# Fitting an antibody to a leucine-rich helical surface of a DUF3572 protein

How do you cover a patch of leucines, alanines and an exposed tryptophan while accommodating the charged side chains around it? That is the problem posed by this mostly helical site on a DUF3572 family protein from Pseudomonadota. Burying hydrocarbon is generally favorable, but polar groups that lose their water need new partners.

Target sequence: MALLALSWLLGDGERAERLLSLTGMTVDDLRAGASSPRILAEFIRYLEGHEADLIAAADAIGASPAALVNARIQLERQT

Starting antibody Fv: VH: QVQLVESGPEMRKPGESLKISCKTSGYSSTFPAIAWVRQLPGKGLQWMGIIFLFFNLARYHPSVQGHVTMSTDSSLTTAYLQWSSLKASDTGIYYCARVRRRGATSFYLDSWGQGTLVTVSS VL: DIQLTQSPDSLAVSLGERATINCKSSQSRLNDEELQRRLAWYQHKSGQPPKLLFFWASNRASGVSDRFSGSGSGTDFTLTIDNLQAEDVALYYCQHHTLVSSNFGQGTKLEIK

Structure prediction before any mutation:
Amino acid sequence: MALLALSWLLGDGERAERLLSLTGMTVDDLRAGASSPRILAEFIRYLEGHEADLIAAADAIGASPAALVNARIQLERQT
Amino acid sequence: QVQLVESGPEMRKPGESLKISCKTSGYSSTFPAIAWVRQLPGKGLQWMGIIFLFFNLARYHPSVQGHVTMSTDSSLTTAYLQWSSLKASDTGIYYCARVRRRGATSFYLDSWGQGTLVTVSS
Amino acid sequence: DIQLTQSPDSLAVSLGERATINCKSSQSRLNDEELQRRLAWYQHKSGQPPKLLFFWASNRASGVSDRFSGSGSGTDFTLTIDNLQAEDVALYYCQHHTLVSSNFGQGTKLEIK
Repeated sequence: MALLALSWLLGDGERAERLLSLTGMTVDDLRAGASSPRILAEFIRYLEGHEADLIAAADAIGASPAALVNARIQLERQT
Repeated sequence: QVQLVESGPEMRKPGESLKISCKTSGYSSTFPAIAWVRQLPGKGLQWMGIIFLFFNLARYHPSVQGHVTMSTDSSLTTAYLQWSSLKASDTGIYYCARVRRRGATSFYLDSWGQGTLVTVSS
Repeated sequence: DIQLTQSPDSLAVSLGERATINCKSSQSRLNDEELQRRLAWYQHKSGQPPKLLFFWASNRASGVSDRFSGSGSGTDFTLTIDNLQAEDVALYYCQHHTLVSSNFGQGTKLEIK
């Protein structure tokens, strides 16, 4: 779920640039995200601060915004 | 000007394995996503799924879930579709296509490979 | 998932005339604008890969003749081909999709009468 939402965001150059700029994530961080609960959780927290993107990401991947937030909670318990 | 070039025609028997490829070129700095779409004999176009190359992340249509595997290479320029055990009913043409989007929620297939004919018969 | 039903399954139209192909969504839980954003049309000629005609129901893709038009509202969408040419003989598909999920209509075969 989280990795699908990240794939959605990265498919838009402006959104990808904004994510990297505002979070300080590097391309290497993004690559590690596929196996890093911490990075995926940080990404969902970024979306929670950008509600329009949270809603759009959830819709695009066939999920609810609440399901994404719950995924963040579960990811944070793994760290 | 994105180009997708698929591997050549394949002939196999039921139970054999197969891996076909879709080589991409001309991508900009985006994170590419590739869809697989098939046409079985006498049928229309059928969505099989999508792979996000950067993460090697695939999502499958339920009708092919567990039957096929989508993957990419280490250079993230080639999408693969593979079967561990082919069925005669897999005979058909398999297309790869680039997934583009307009805005946040509009997606479409704007560039297509030439198709790979897969023939599975005894 | 949303199912798409095209009508007719096949049609024959004389050269120079107008061909009309309809696509109807099985569900209307999305508003009209959301359905339009997710609706695309494709042309599939024998021996060639499919070709995108329209996205957002009515936005013409690059290299598509202005004889083609796409329209629709609610659950009903239409592809229209004016001044039909021999080169327009093909299968035509509507598609509804999210990023990860998609369904094509069953296709409409267009022939010259």

All structures and binding outcomes here are computational predictions, not measurements. H: and L: mark the antibody's heavy and light chains, each numbered sequentially, and unprefixed residues belong to the target. Each trial is compared with the working design, the best one so far.

## Trial 1: H:Phe55

Mutating H:phenylalanine 55 to asparagine is strongly disfavored by the calculation. The original ring, in CDR-H2, nestles among Leu3, Leu6, Ser7, Leu10 and Ala34, while the variant has no reliable pose. A small polar amide is probably a poor filler for this greasy pocket.

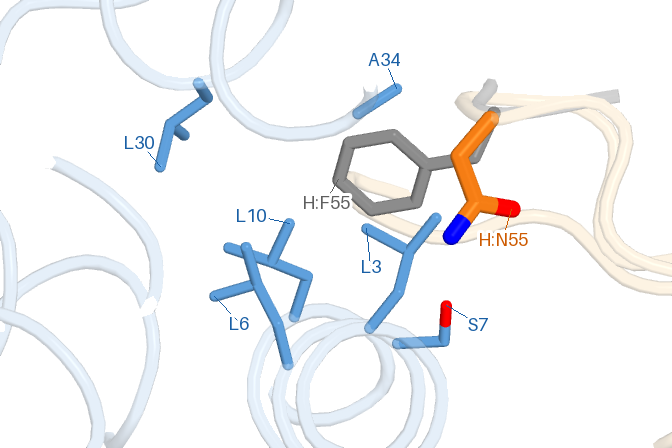
H:Phe55 to asparagine, overlaid on the earlier pose near Leu3, Leu6 and Leu10, with the old side chain gray, the new orange and target residues blue. Dashes in these pictures mark polar contacts in a single prediction; some don't hold up in repeat predictions, and the text doesn't count them.

## Trial 2: H:Phe54 and H:Arg59

With H:phenylalanine 54 to tyrosine and H:arginine 59 to leucine, the modelled interface deteriorates sharply. H:Phe54 lies against Leu30 and Arg31, and H:Arg59 against Leu4. The double mutant cannot be placed with confidence, and the blame cannot be divided between its mutations.

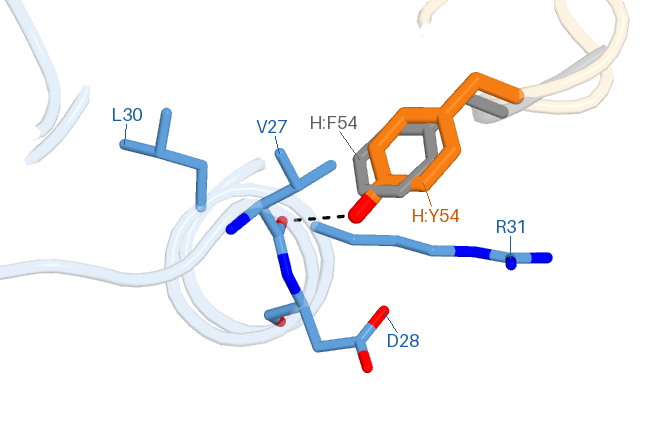
H:Phe54 to tyrosine, beside Val27, Leu30 and Arg31.

## Trial 3: H:Pro32

Changing H:proline 32 to arginine is predicted to stabilize the complex. Neither residue makes lasting contact with the target. Elsewhere, framework H:Leu76 reaches Arg31 and H:Thr105 meets Ala56, while H:Phe107 loses Trp8. Replacing proline may let CDR-H1 and its neighbors settle differently, but that is an inference. The working design now carries H:Arg32.

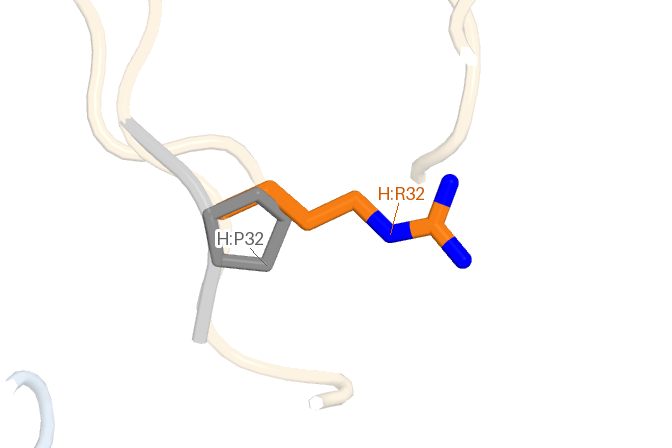
H:Pro32 to arginine, with no target residue close enough to draw.

## Trial 4: L:Val100

The mutation of L:valine 100 to methionine is expected to hurt. Valine in CDR-L3 touches Ile61, and methionine reaches Leu4 as well. H:Phe54 and H:Thr105 also gain contacts, but H:Arg59 loses Leu4. The longer, more flexible side chain may simply be competing for a surface that is already covered.

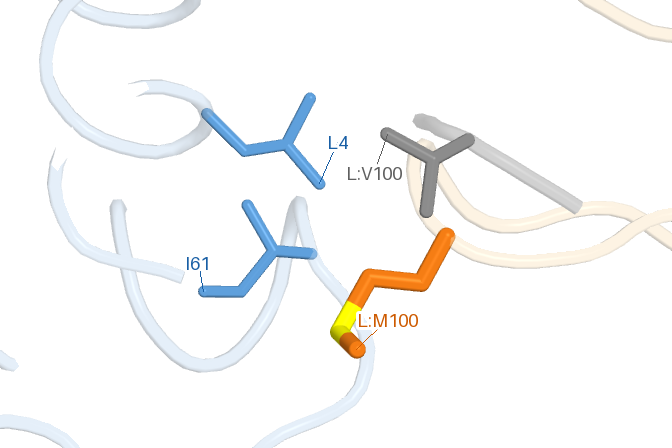
L:Val100 to methionine near Leu4 and Ile61, with the old binder overlaid on the new pose.

## Trial 5: H:Leu57

Swapping H:leucine 57 to asparagine makes the antibody far less likely to bind, by the model. Leucine covers Leu3 and Leu4, whereas the variant yields no trustworthy pose. The side chains are similar in size, so polarity is the likely problem.

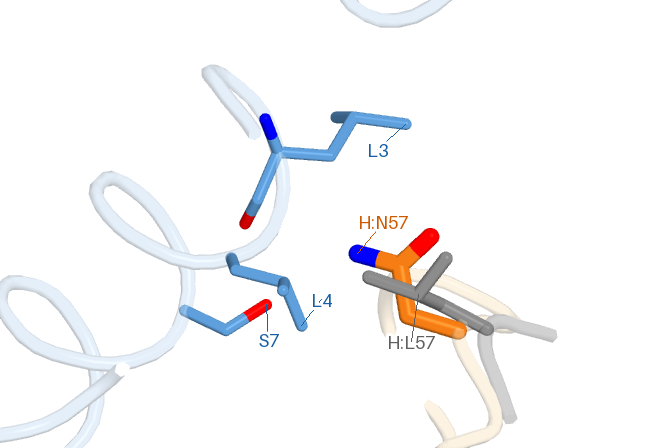
H:Leu57 to asparagine, overlaid on the earlier pose near Leu3, Leu4 and Ser7.

## Trial 6: H:Phe54

Taking H:phenylalanine 54 to tryptophan is predicted to destabilize the complex severely. In the working design, phenylalanine spans Val27, Leu30 and Arg31. Tryptophan gives up Leu30, although its backbone hydrogen-bonds to Arg31. Farther away, H:Phe31 and H:Arg101 pick up Gly11, while contacts with Ala56 and Ile61 disappear. The bulkier ring seems to shift how the whole antibody sits.

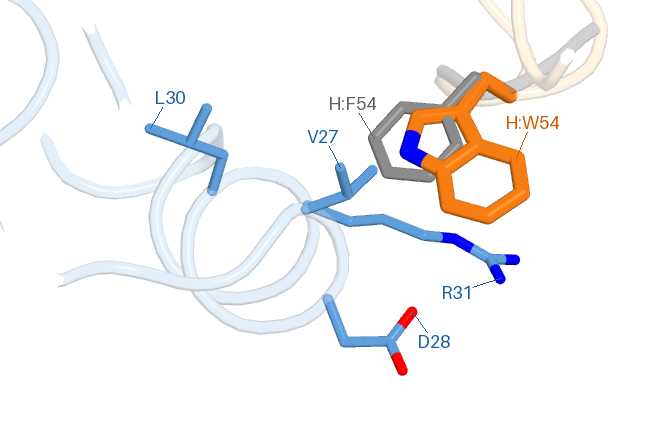
H:Phe54 to tryptophan, beside Val27, Leu30 and Arg31.

## Trial 7: H:Phe55

The calculation disfavors H:phenylalanine 55 to tryptophan. The indole keeps Leu3, Leu6, Leu10 and Ala34, adds Leu30 and hydrogen-bonds to Ser7. These gains do not explain the outcome. Perhaps the pocket accommodates the extra bulk and the polar ring nitrogen only at a cost.

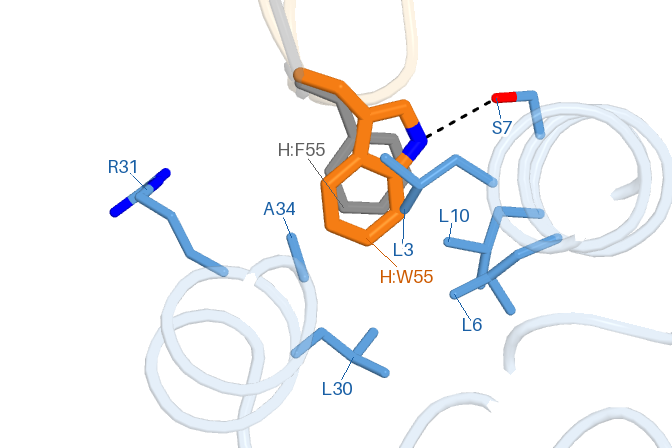
H:Phe55 to tryptophan, among Leu3, Leu6, Ser7, Leu10, Leu30 and Ala34.

## Trial 8: H:Arg101

With H:arginine 101 to glutamine, the modelled interface improves. This CDR-H3 arginine touches Trp8 and Asp12 but brings its positive charge close to Arg15. Glutamine keeps the hydrogen bond to the Trp8 backbone and rests against Gly11. H:Phe107 also regains Trp8, while H:Thr105 leaves Ala56. Removing the repulsion while preserving the hydrogen bond is the likely benefit, and H:Gln101 is carried forward.

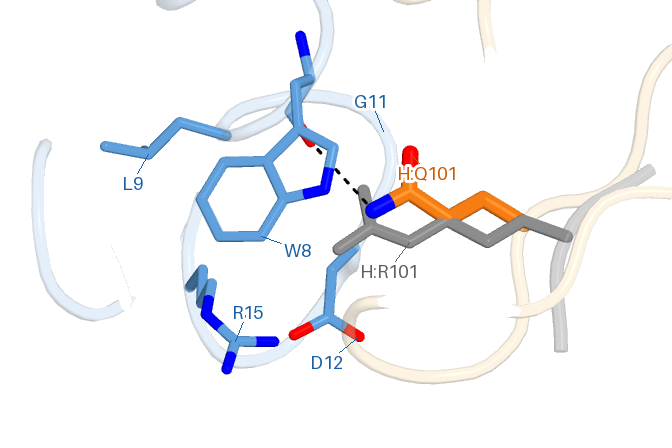
H:Arg101 to glutamine, near Trp8, Gly11, Asp12 and Arg15.

## Trial 9: H:Phe55

Changing H:phenylalanine 55 to histidine is expected to hurt badly. Phenylalanine's fit among Leu3, Leu6, Leu10 and Ala34 gives way to an uncertain pose. Aromaticity alone appears insufficient, since imidazole is smaller and its nitrogens want polar partners.

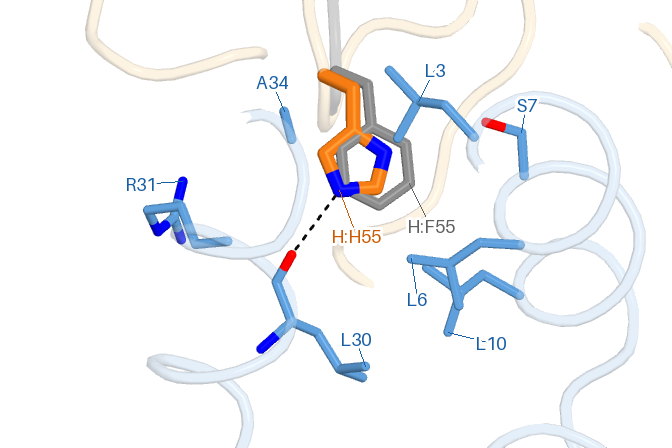
H:Phe55 to histidine, near Leu3, Leu6, Leu10 and Ala34.

## Trial 10: H:Thr105 and L:Asp32

Together, H:threonine 105 to serine and L:aspartate 32 to proline are favored by the calculation. Neither position holds a persistent target contact before or after, but the H:Gly103 backbone gains a hydrogen bond to Asp12. A change in loop conformation is plausible, though neither mutation can be credited alone. Both join the working design.

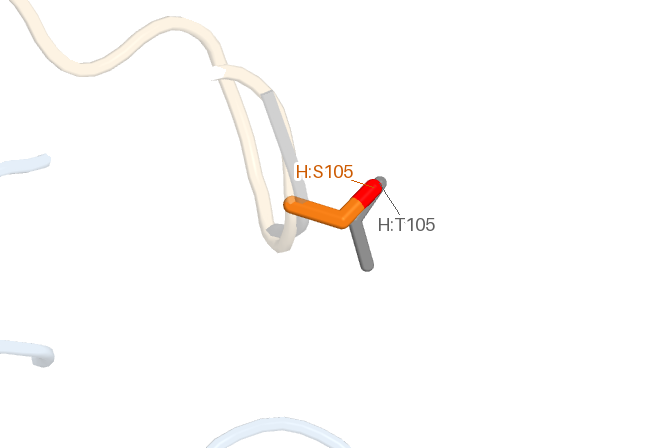
H:Thr105 to serine, with no target residue close enough to draw.

## Trial 11: H:Phe55

On the updated working design, H:phenylalanine 55 to asparagine is again predicted to destabilize the complex greatly. Without the ring against Leu3, Leu6, Leu10 and Ala34, no dependable pose emerges. The gains made elsewhere apparently cannot replace this hydrophobic anchor.

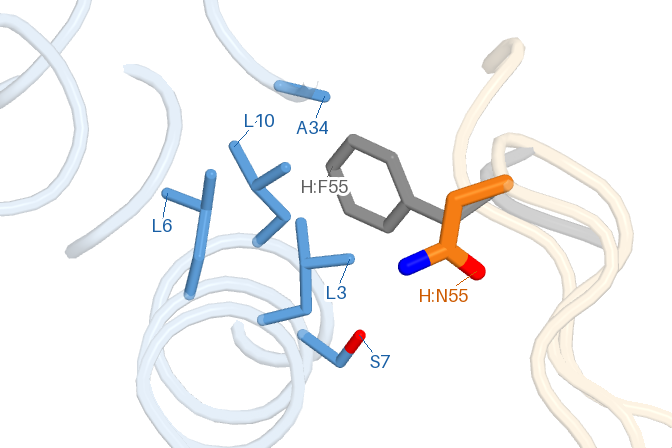
H:Phe55 to asparagine, overlaid on the earlier pose near Leu3, Leu6, Leu10 and Ala34.

## Trial 12: H:Ser106 and L:Arg29

Combining H:serine 106 to glycine with L:arginine 29 to leucine leaves the design much less likely to bind, by the model. Neither position engages the target steadily in either form. Even so, H:Gln101 and H:Gly103 lose their hold on Asp12, and L:Val100 loses Ile61. Glycine might loosen CDR-H3, but the two effects are not separated.

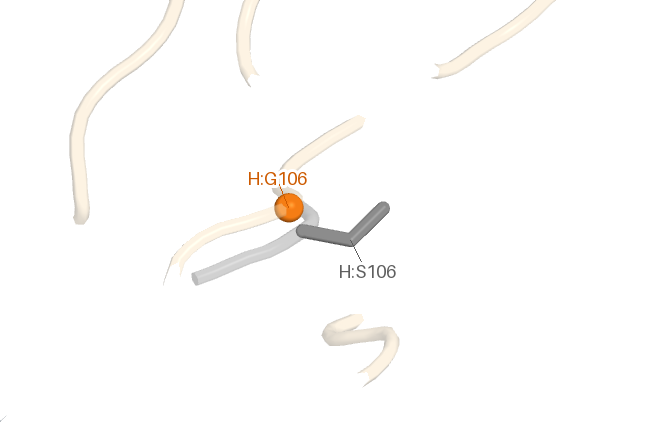
H:Ser106 to glycine, with no target residue close enough to draw.

## Trial 13: H:Phe107

The modelled interface deteriorates markedly with H:phenylalanine 107 to tyrosine. Phenylalanine sits against Trp8 and Ala60, which tyrosine only grazes. The H:Gly103 backbone bond moves from Asp12 to Arg15, H:Gln101 leaves Asp12, and L:Leu99 loses its backbone-to-backbone hydrogen bond with Ala60. There is probably no comfortable place for the added hydroxyl, so the surrounding loops shift.

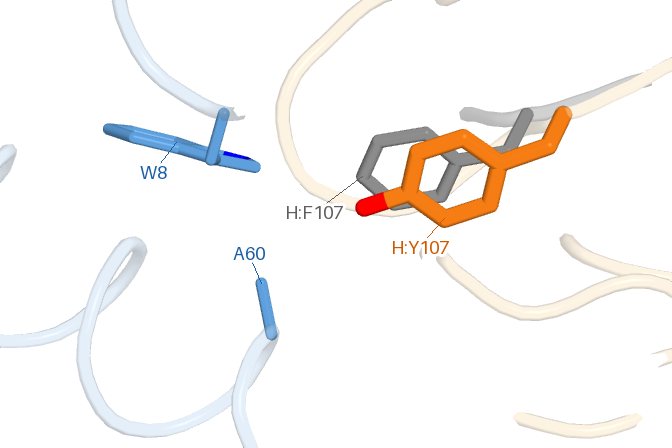
H:Phe107 to tyrosine, beside Trp8 and Ala60.

## Trial 14: H:Ser28

Mutating H:serine 28 to threonine leaves predicted binding essentially unchanged. Neither residue has a regular partner on the target, so the extra methyl group presumably has little to affect. The working design keeps serine.

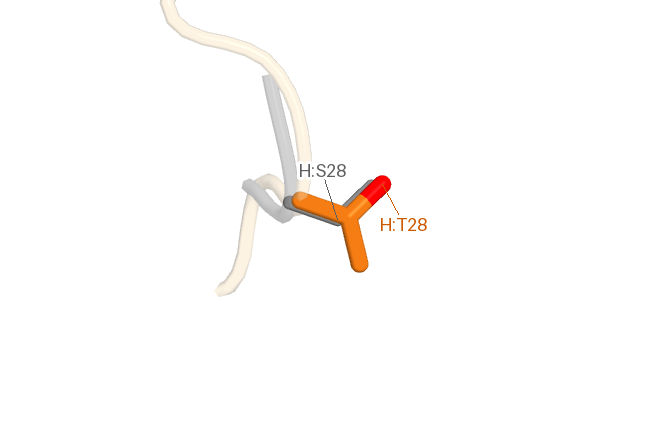
H:Ser28 to threonine, with no target residue close enough to draw.

## Trial 15: H:Gly103 and H:Ala104

The pairing of H:glycine 103 to tyrosine and H:alanine 104 to histidine is disfavored by the calculation. The original backbones hydrogen-bond to Asp12 and Trp8 respectively, while neither replacement keeps a stable contact. H:Gln101 trades Asp12 for Trp8, and L:Arg37 gains a salt bridge to Asp59, but H:Phe107's contact and L:Leu99's hydrogen bond with Ala60 are lost. One or both rings may keep the loop backbone from approaching closely.

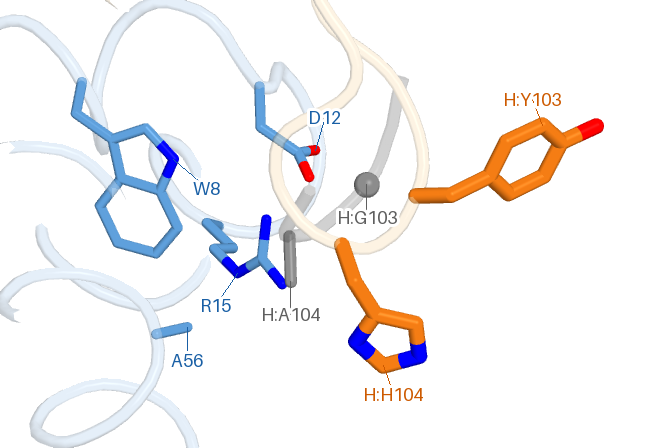
H:Gly103 to tyrosine and H:Ala104 to histidine, near Trp8, Asp12, Arg15 and Ala56.

## Trial 16: H:Arg59

By the model, H:arginine 59 to tryptophan makes binding less likely. Both side chains touch Leu4, so the ring finds no new partner, and H:Gln101 and H:Gly103 both lose Asp12. The local contacts do not explain that distant loss.

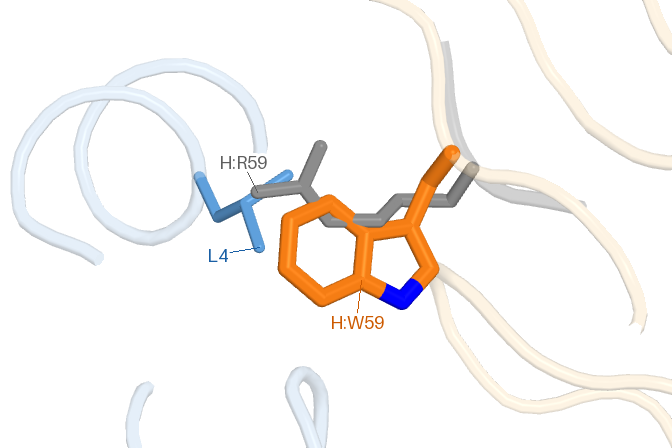
H:Arg59 to tryptophan, beside Leu4.

## Trial 17: H:Phe107 and L:Arg29

Making H:phenylalanine 107 to tyrosine alongside L:arginine 29 to leucine is expected to hurt greatly. Tyrosine again hardly reaches Trp8 and Ala60, and L:Leu29, like the arginine, has no consistent target contact. The changes at Asp12, Arg15 and Ala60 repeat those of trial 13. The tyrosine is therefore enough to account for the result, and the leucine offers no evident rescue.

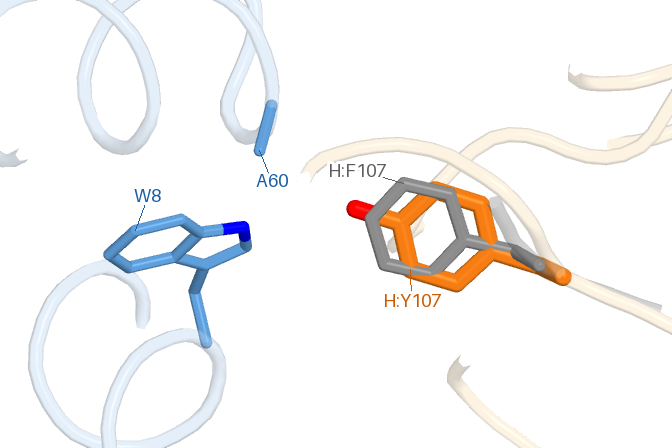
H:Phe107 to tyrosine in the double mutant, beside Trp8 and Ala60.

## Trial 18: H:Phe55

The calculation strongly disfavors H:phenylalanine 55 to tyrosine. The ring retains its neighbors, adds Leu30 and hydrogen-bonds to that residue's backbone. L:Leu99 gains Leu4, but H:Arg59 loses it, H:Gly103 loses its bond to Asp12, and H:Phe107 leaves Ala60. Satisfying the hydroxyl may pull the rest of the interface out of position.

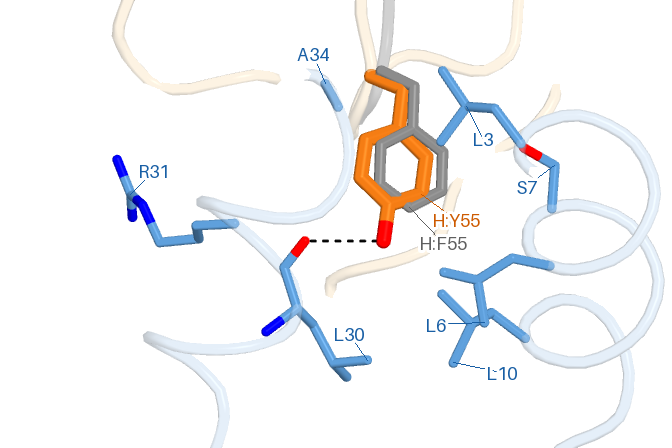
H:Phe55 to tyrosine, among Leu3, Leu6, Leu10, Leu30 and Ala34.

## The final design

The best design is the one from trial 10, carrying H:Arg32, H:Gln101, H:Ser105 and L:Pro32. It has a confidently modelled interface, and its predicted binding is far better than that of the starting antibody.

Final sequence: VH: QVQLVESGPEMRKPGESLKISCKTSGYSSTFRAIAWVRQLPGKGLQWMGIIFLFFNLARYHPSVQGHVTMSTDSSLTTAYLQWSSLKASDTGIYYCARVRQRGASSFYLDSWGQGTLVTVSS VL: DIQLTQSPDSLAVSLGERATINCKSSQSRLNPEELQRRLAWYQHKSGQPPKLLFFWASNRASGVSDRFSGSGSGTDFTLTIDNLQAEDVALYYCQHHTLVSSNFGQGTKLEIK

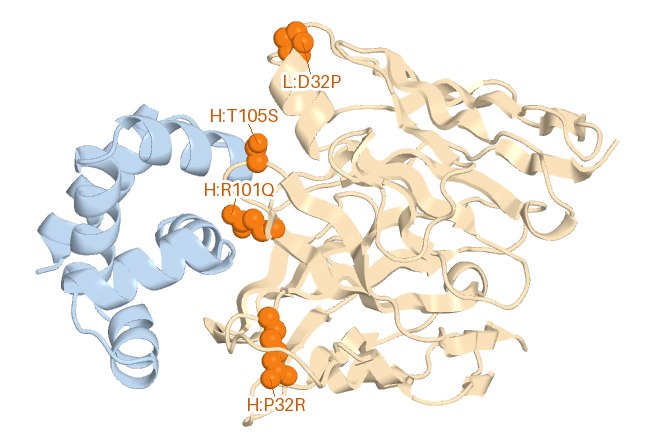
The final complex, with the target pale blue, the binder pale orange and side chains that differ from the start as orange spheres.

## What this target wants

The predictions favor an apolar core of closely matched size. H:Phe55 fills the pocket formed by Leu3, Leu6, Leu10 and Ala34, and every replacement tried fares worse, even those that add hydrogen bonds. H:Phe54 covers Val27, Leu30 and Arg31, H:Leu57 covers Leu3 and Leu4, and H:Phe107 meets Trp8 and Ala60. H:Phe31, H:Phe52 and L:Leu99 add further hydrophobic contact, though none is tested by mutation.

At the polar edge, the model prefers neutral H:Gln101 near Arg15, and small residues at H:Gly103 and H:Ala104, judged as a pair, whose backbones bond to Asp12 and Trp8. L:Arg38 keeps a salt bridge to Asp59 in the final design, while the like charge of nearby L:Glu34 remains an untested concern.

The calculations argue against polar atoms in the core, a positive charge beside Arg15, and bulkier replacements at H:Phe54, H:Arg59 or L:Val100. They also favor judging each mutation across the whole interface, because a new local contact can come with distant losses, and residues with no steady target contact can still change predicted binding.